Designing a minibinder against a Fibrobacter GNAT family acetyltransferase

The site on this GNAT family acetyltransferase from Fibrobacter is a mostly helical surface where aromatic and aliphatic side chains lie among charged and polar groups. A binder has to cover the nonpolar parts while paying for any polar group that it cuts off from water. All structures and changes in binding described here come from a computer model's assessment of each variant, and none is measured.

Target sequence: MGIEFGALKREELSDAVELSFRAYEYYEYFLNFFPDLGLRHKVIRSVLYGTWRAIMRKSHFLTVKIDGKIVGLAVLEDPHYKRPSDLQFLLHGWWNVYFSAGIKRVNAWVNMDESAGKPCHDYQHGGENIWYCSSLTVDSPFQGKGVGTQLVAFMEEYIREHGGKQLTLFTNSEKNLAFYKNRKFEVFDKRDIAIRDGLKMKSWSVKKTL

Starting binder, 66 residues with three helices: MSIKEEDYEEFKKEMIELLKKAEDNIEPDSEEYSELVDEFFSLLKKYGVNSVDDPLRIIVEFREKR

Computed backbone of the complex, before any changes:
């Protein structure tokens, strides 16, 4: 009963959200905008459910399982991906993000996300057969054990099998950046994104020819 | 596109009823929440709402009155 790679089933969405929640709980991407733990917990879950419900039939959700349990997830947008409308995101669960955290805080976070993602989206749209990874996570107990390396290898082969030539993504963590560099990803954009008076967050956009 | 003026108050009343069902205690992974999402989609279709402007305004206003 070893390691298994596959696609996420609809009934497994809650397992995917919960493992991703554990991985994102203290990630700068959320922490810098939602410092209160209780609020942050609600926001992360609502964002993941609202986003992933809206894109599940439009995106590629790849899993790694150990003994039948999902321990890692990759979410990919191929070159034909069409983003759901803002209304679809709102209705699938983002209404609760605004309801819980208020419009000012949520919009500040959305603006950061747009700035962080812009280099990748411009790169993807400016070329051919370029895929985008919107989420890549390994459950906390399985980190540092080679699961992430194997998931990236599976993702790259999956992309090649679907005609993909390049992959791009961004990260806000120096630890994650080092991981991608060790897998031969190249940094092509680095920016400081203003969060609030005097505070900035780093964002690195990376790419790899497959 | 915005909802028609003559339908706005009725749409708002129905939206508020759904938001009351969605009070803070519904977990995002529950069947109850999933059913509420379907109700929101049905409501927007009923009134021909295809932009976030009116729904988001109503959500914000409802939150501020709590």

Each step makes one or more substitutions in the reference, the best design so far, which is initially the starting binder. Substitutions always refer to binder positions.

Step 1. S51T adds a methyl group to binder Ser51, a loop residue that grazes target Leu87. Predicted binding is essentially unchanged, and the reference stays. The threonine makes the same marginal contact, probably too peripheral for one methyl group to matter.

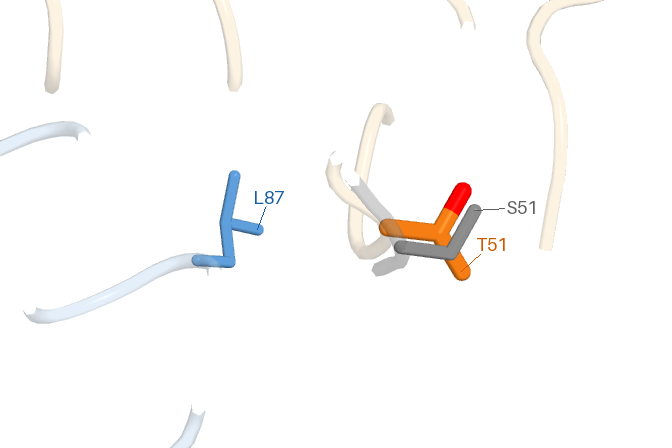
S51T beside target Leu87, with the old side chain in gray, the new one in orange and the target in blue. In every panel, a dashed line is a polar contact in that particular model; the description keeps to bonds found in a majority of the models.

Step 2. I59W places an indole on helix 3, where binder Ile59 rests against target Leu90, Trp95 and Phe99. The predicted effect is strongly negative, and isoleucine is kept. The variant cannot be placed reliably on the target, so its contacts are unknown. A likely explanation is that the space among these side chains is too small for tryptophan.

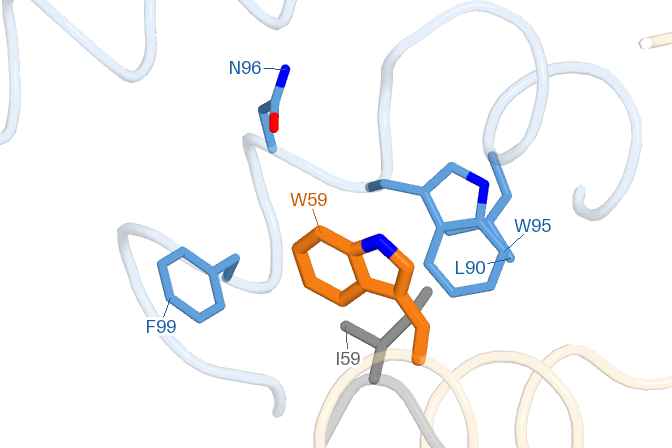
I59W with target Leu90, Trp95, Asn96 and Phe99.

Step 3. V37N puts an amide on helix 2 in place of binder Val37, which lies against target His92. This is expected to help, and the variant becomes the reference. The asparagine hydrogen-bonds to target Trp95 and the backbone of target Leu91, apparently satisfying polar groups that valine cannot. Contacts also shift elsewhere: binder Leu18 reaches target Trp95, and binder Leu19 reaches target Trp95 and Phe99. Binder Tyr33 stops packing against target Arg53 and Trp95, and binder Phe41 leaves target His92.

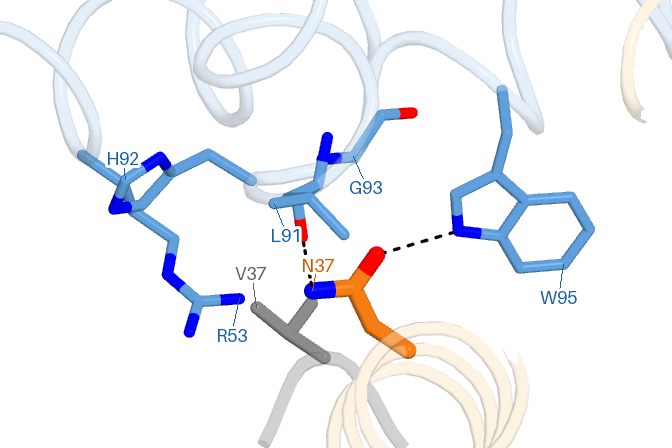
V37N with target Arg53, Leu91, His92, Gly93 and Trp95.

Step 4. E23L removes the charge from binder Glu23, a helix 1 residue in contact with target Phe99. The predicted effect is neutral, so glutamate remains. Leucine meets the same ring, which suggests that the methylene groups of glutamate already supply enough nonpolar surface.

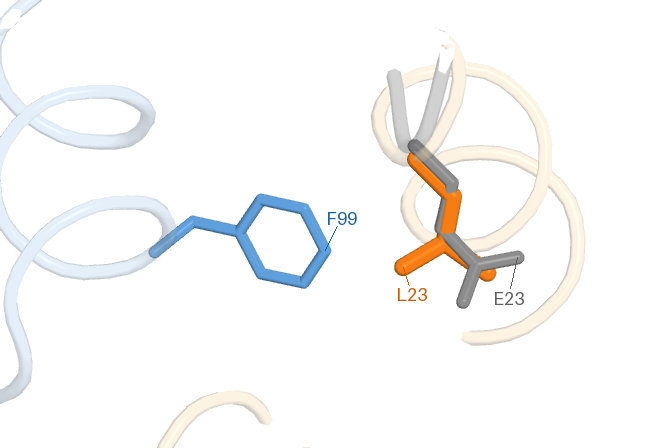
E23L beside target Phe99.

Step 5. R66W changes the binder's last residue, Arg66, which lightly brushes target Phe99. The variant is predicted to bind more weakly and is set aside. The tryptophan finds no lasting contact with the target, perhaps because a chain end does little to hold a ring in place. Losing so faint a contact does not fully explain the result.

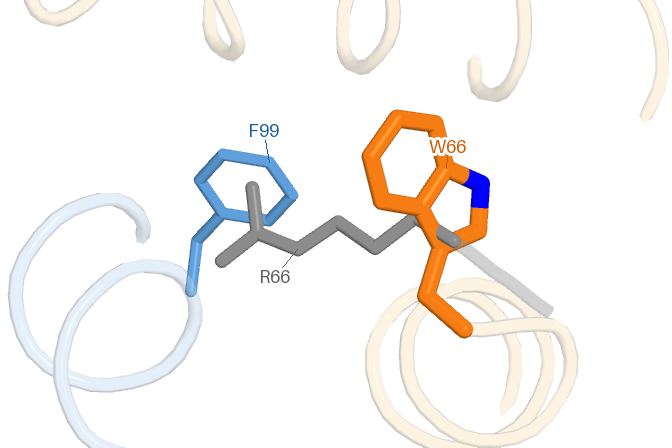
R66W with target Phe99.

Step 6. I26V shortens binder Ile26, a loop residue with no persistent target contact. No real change in binding is predicted, and the reference stands. Valine also stays clear of the target, so the interface probably does not register the missing carbon.

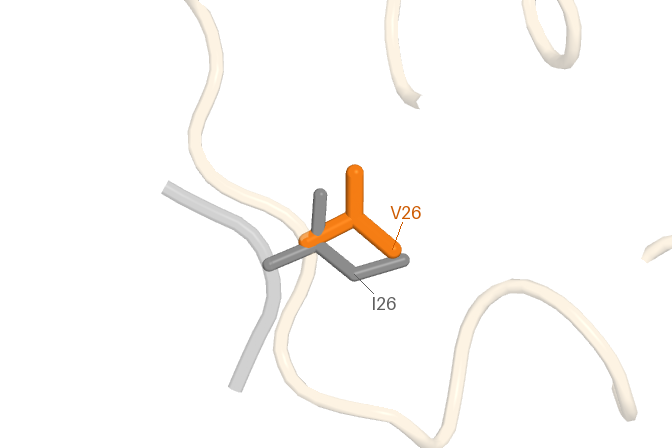
I26V, with no target residue near enough to be drawn.

Step 7. N37W exchanges the amide of binder Asn37, hydrogen-bonded to target Trp95 and the target Leu91 backbone, for an indole. It is expected to hurt badly, and asparagine stays. No dependable bound arrangement emerges. Tryptophan can donate a hydrogen bond, but it is probably too bulky to do so this close to the target's main chain.

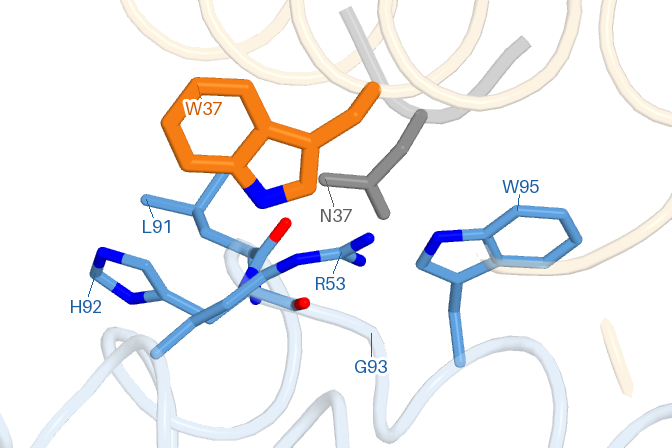
N37W with target Arg53, Leu91, His92, Gly93 and Trp95.

Step 8. I59M gives helix 3 a longer, unbranched side chain in place of binder Ile59, which in the current reference leans on target Phe99. The predicted effect is negative, so the substitution is dropped. Methionine contacts target Trp95 instead, and binder Leu19 loses its contact with that ring. Together with step 2, this suggests that the position depends on the compact shape of isoleucine as well as its hydrophobicity.

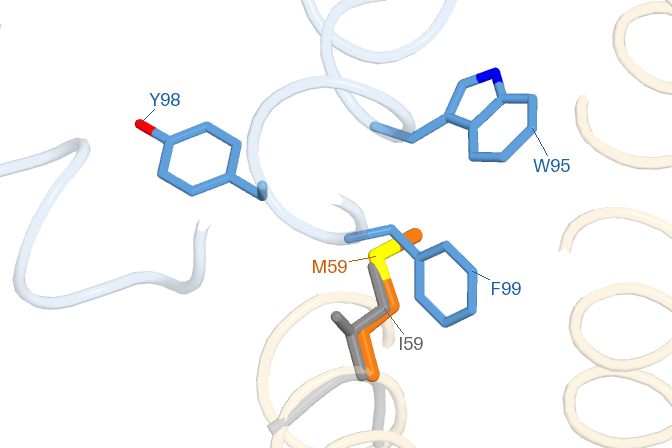
I59M with target Trp95, Tyr98 and Phe99.

Step 9. Y33F removes the hydroxyl from binder Tyr33 on helix 2, a residue that hydrogen-bonds to the backbone of target Gly93 and touches target Asn96. The variant is predicted to bind much more tightly and becomes the reference. The phenyl ring lies against target Gly93, Trp95 and Asn96. Without a hydroxyl to desolvate and orient, it can plausibly settle closer, gaining more from packing than the hydrogen bond provides.

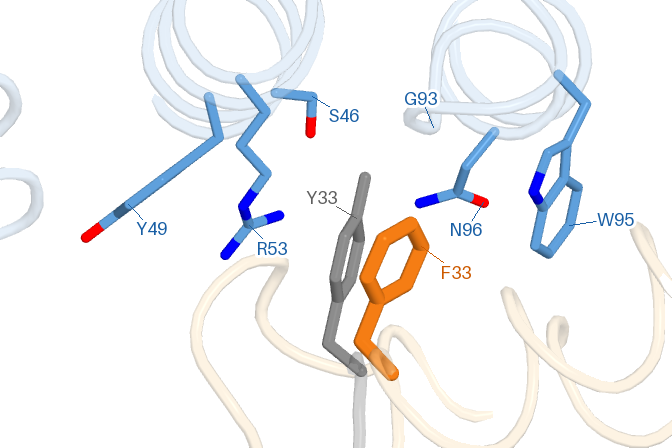
Y33F with nearby target residues, including Gly93, Trp95 and Asn96.

Step 10. I26Y, E27L and L36R are made together. In the binder's loop, Ile26 skims target Lys42 and Glu27 skims target Arg45, while binder Leu36 on helix 2 sits against target Trp95. The combination is expected to hurt greatly, and none of it is kept. Neither new loop residue holds a target contact. Binder Arg36 still meets target Trp95, but binder Phe33 no longer does, and binder Pro28 loses its backbone hydrogen bond to target Arg53. A charge beside the indole may disturb the nonpolar cluster, although the three effects cannot be separated.

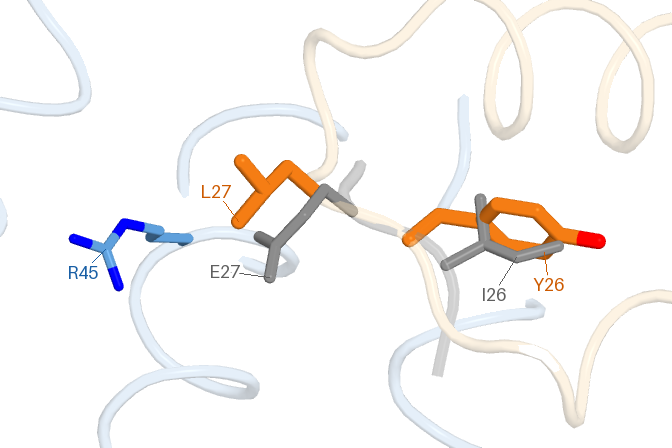
I26Y and E27L with target Arg45.

Step 11. N37W is now made in the reference carrying Phe33, where binder Asn37 hydrogen-bonds to target Trp95 and the backbones of target Leu91 and Gly93. This variant is predicted to bind far more weakly and is discarded. As in step 7, there is no trustworthy model of the complex. The likely problems of bulk and lost hydrogen bonds seem to apply with either ring at binder position 33.

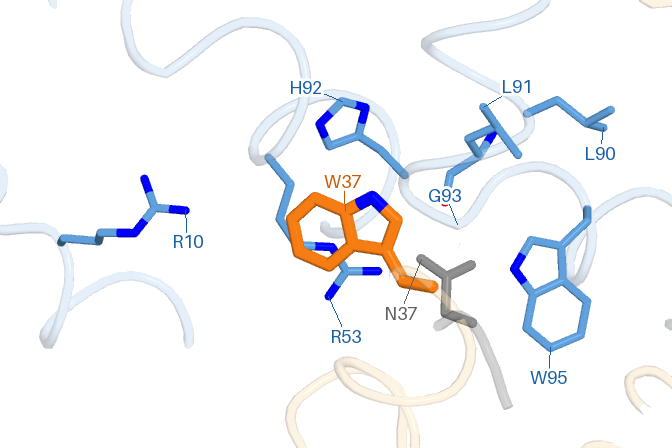
N37W with nearby target residues, including Leu90, Leu91, His92, Gly93 and Trp95.

Step 12. L18K, E23D and V52R alter two helices. On helix 1, binder Leu18 contacts target Trp95 and binder Glu23 contacts target Phe99; on helix 3, binder Val52 nestles against target Asp86, Leu87 and Leu90. The predicted effect is negative, leaving the reference as it is. Binder Arg52 forms a salt bridge with target Asp86 and a hydrogen bond to target Tyr98, but gives up target Leu90. Binder Lys18 and Leu19 are out of steady contact with target Trp95, and binder Asp23 hardly reaches target Phe99. The lost packing may outweigh the new polar bonds, though no single substitution can be blamed.

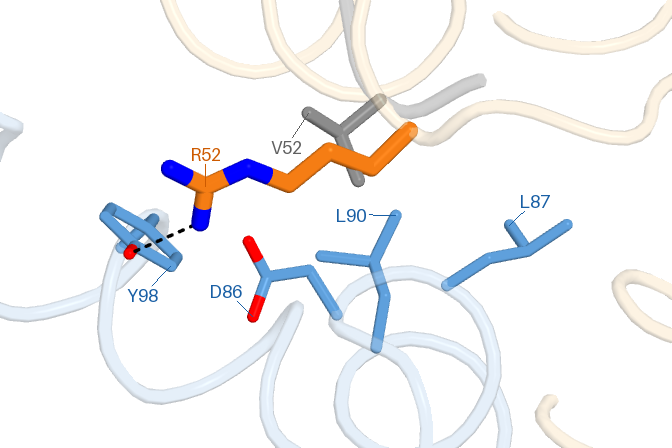
V52R with target Asp86, Leu87, Leu90 and Tyr98.

Step 13. L18F, V60E and K65S come as a set. Binder Leu18 touches target Trp95; on helix 3, binder Val60 touches target Ile103 and binder Lys65 has no regular target partner. The set is expected to help, and all three enter the reference. Binder Phe18 and Glu60 keep the partners of the residues they replace, and binder Ser65 remains free. Binder Asp29 is no longer close to target Glu18, which may ease charge repulsion, but binder Leu19 leaves target Trp95 and binder Pro28 leaves target Ser46. The contacts give no clear explanation for the gain.

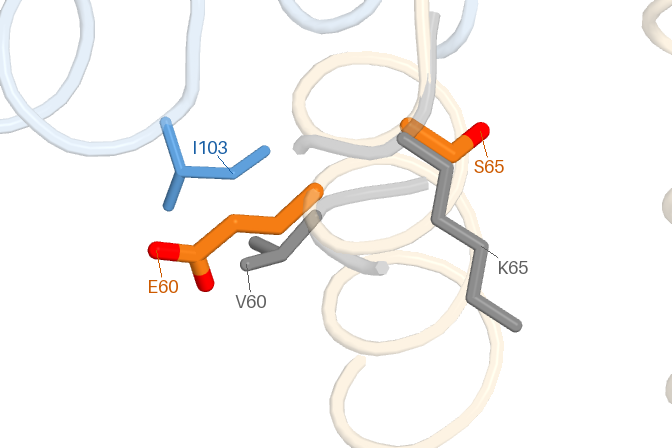
V60E and K65S with target Ile103.

Step 14. P28V, F33G and P55Q replace three ring-containing residues. In the loop, binder Pro28 rests on target Tyr49 and makes a backbone hydrogen bond to target Arg53. Binder Phe33 covers target Gly93, Trp95 and Asn96, and binder Pro55 on helix 3 meets target Leu90. The predicted effect is sharply negative, and the reference is retained. Valine keeps the packing without the hydrogen bond, glycine has no stable contact, and glutamine only grazes target Leu87 and Leu90. Binder Ala22 and Glu23 also come away from the target's aromatic rings. Removing the phenyl ring is a plausible cause given step 9, but either proline could matter too.

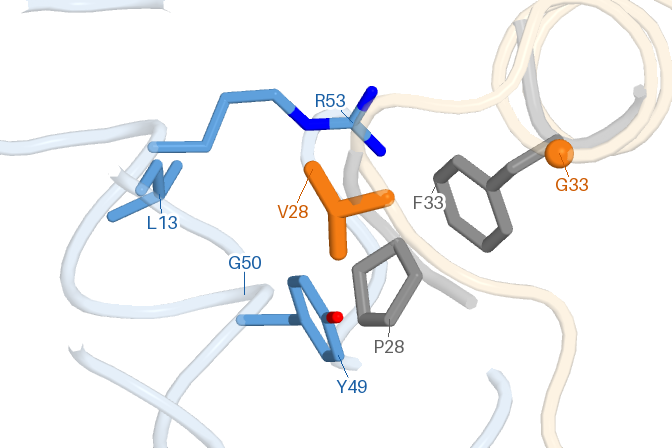
P28V and F33G, with the old binder laid onto the new pose, near target Leu13, Tyr49, Gly50 and Arg53.

Step 15. F18L returns binder Phe18, which lies against target Trp95, to leucine. Binding is expected to stay about the same, so the reference keeps phenylalanine. Leucine holds the same contact, while binder Leu19 regains target Trp95 and binder Pro28 regains target Ser46. Either hydrophobic residue seems adequate, which argues against L18F alone accounting for step 13.

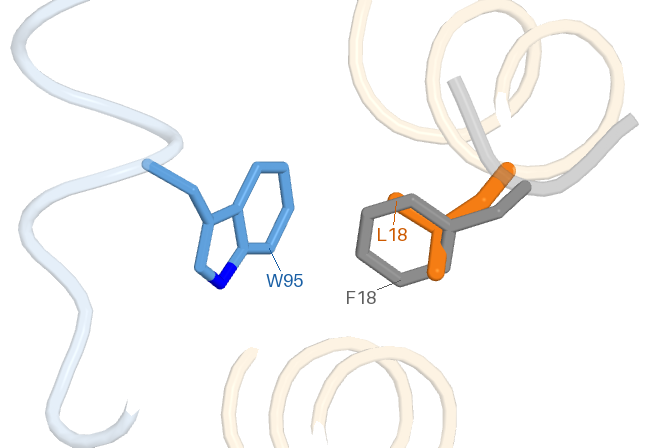
F18L beside target Trp95.

Step 16. S34F adds a ring to helix 2 at binder Ser34, which has no sustained contact with the target. The predicted effect is neutral, and serine stays. The phenylalanine lies against target Arg53, while binder Glu23 loses touch with target Phe99. These changes may cancel, or the new contact may simply be worth little.

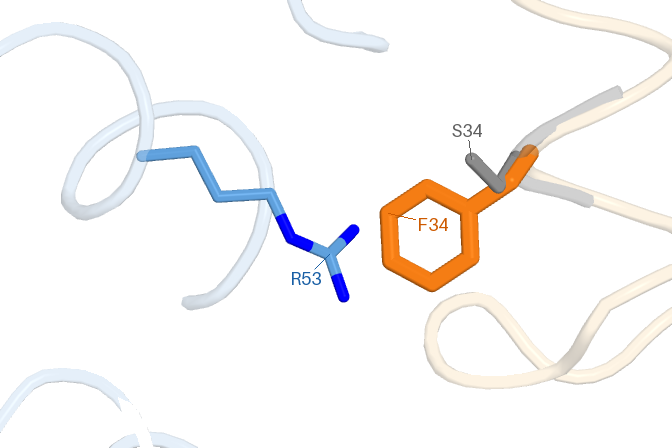
S34F beside target Arg53.

Step 17. F18A, N25F and F40P are combined. Binder Phe18 contacts target Trp95, binder Asn25 in the loop just reaches target Lys42, and binder Phe40 on helix 2 spans target Leu90, Leu91 and Trp95. The variant is predicted to bind much more weakly and is not carried forward. Binder Phe25 gains packing against target Lys42 and Asn96, but alanine holds no contact and proline only brushes target Leu91. Other helix 1 contacts with target Trp95 and Phe99 also disappear. Lost nonpolar surface and a proline within a helix are both likely costs, in unknown proportions.

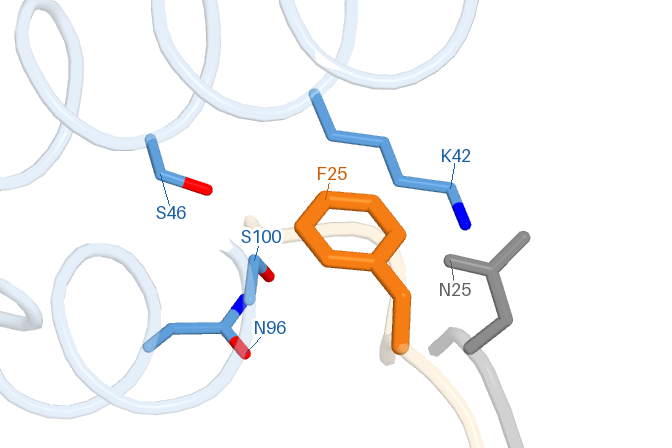
N25F with target Lys42, Ser46, Asn96 and Ser100.

Step 18. F40L puts an aliphatic side chain where binder Phe40 meets target Leu90, Leu91 and Trp95. It is expected neither to help nor to hurt appreciably, and the reference is unchanged. Leucine still covers target Leu91 and Trp95, which may be what this position mainly needs. Binder Asn37 loses its bonds to the target backbone, while binder Glu60 gains one to the backbone of target Ile103, so the polar contacts appear to allow some exchange.

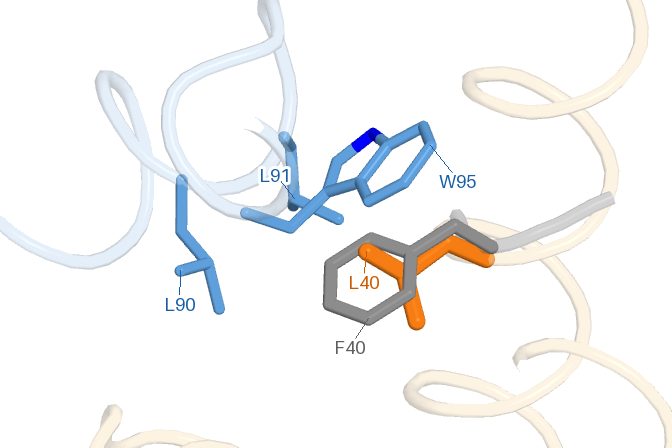
F40L with target Leu90, Leu91 and Trp95.

The best design overall is the reference from step 13. It carries L18F, Y33F, V37N, V60E and K65S, and is predicted to bind much more tightly than the starting binder, with a confidently modelled interface.

Final sequence: MSIKEEDYEEFKKEMIEFLKKAEDNIEPDSEEFSELNDEFFSLLKKYGVNSVDDPLRIIEEFRESR

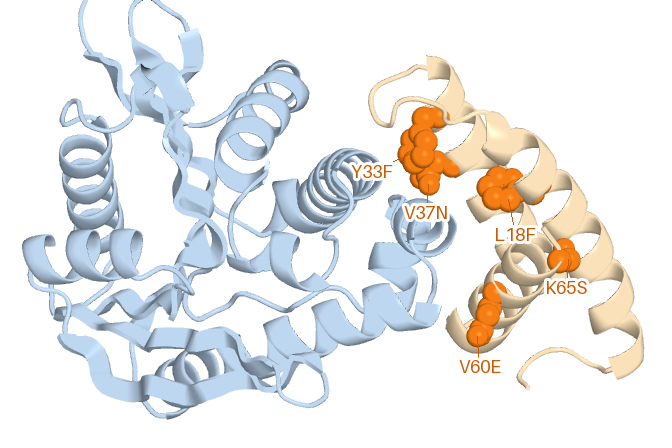
The whole final complex, with the target in pale blue, the binder in pale orange and the side chains that differ from the start as orange spheres.

The predictions favor a binder that surrounds target Trp95 and Phe99 with closely fitted nonpolar side chains. Binder positions 18, 22, 33, 36 and 40 cover the tryptophan, and positions 19, 22, 23, 59, 62 and 63 cover the phenylalanine. The clearest preferences are phenylalanine over tyrosine at 33, a small hydrogen-bonding asparagine at 37, and compact isoleucine at 59. Leucine and phenylalanine both serve at 18 and 40. Around this core, binder Pro28 and Asp29 meet target Tyr49, binder Val52 and Pro55 meet target Leu90, and binder Arg63 hydrogen-bonds to the target backbone, although their separate contributions are untested.

The predictions disfavor tryptophan at binder positions 37, 59 and 66, and methionine at 59. With less certainty, because the substitutions come in groups, they also argue against placing charges beside target Trp95, stripping away the side chains that cover it, or putting proline within helix 2.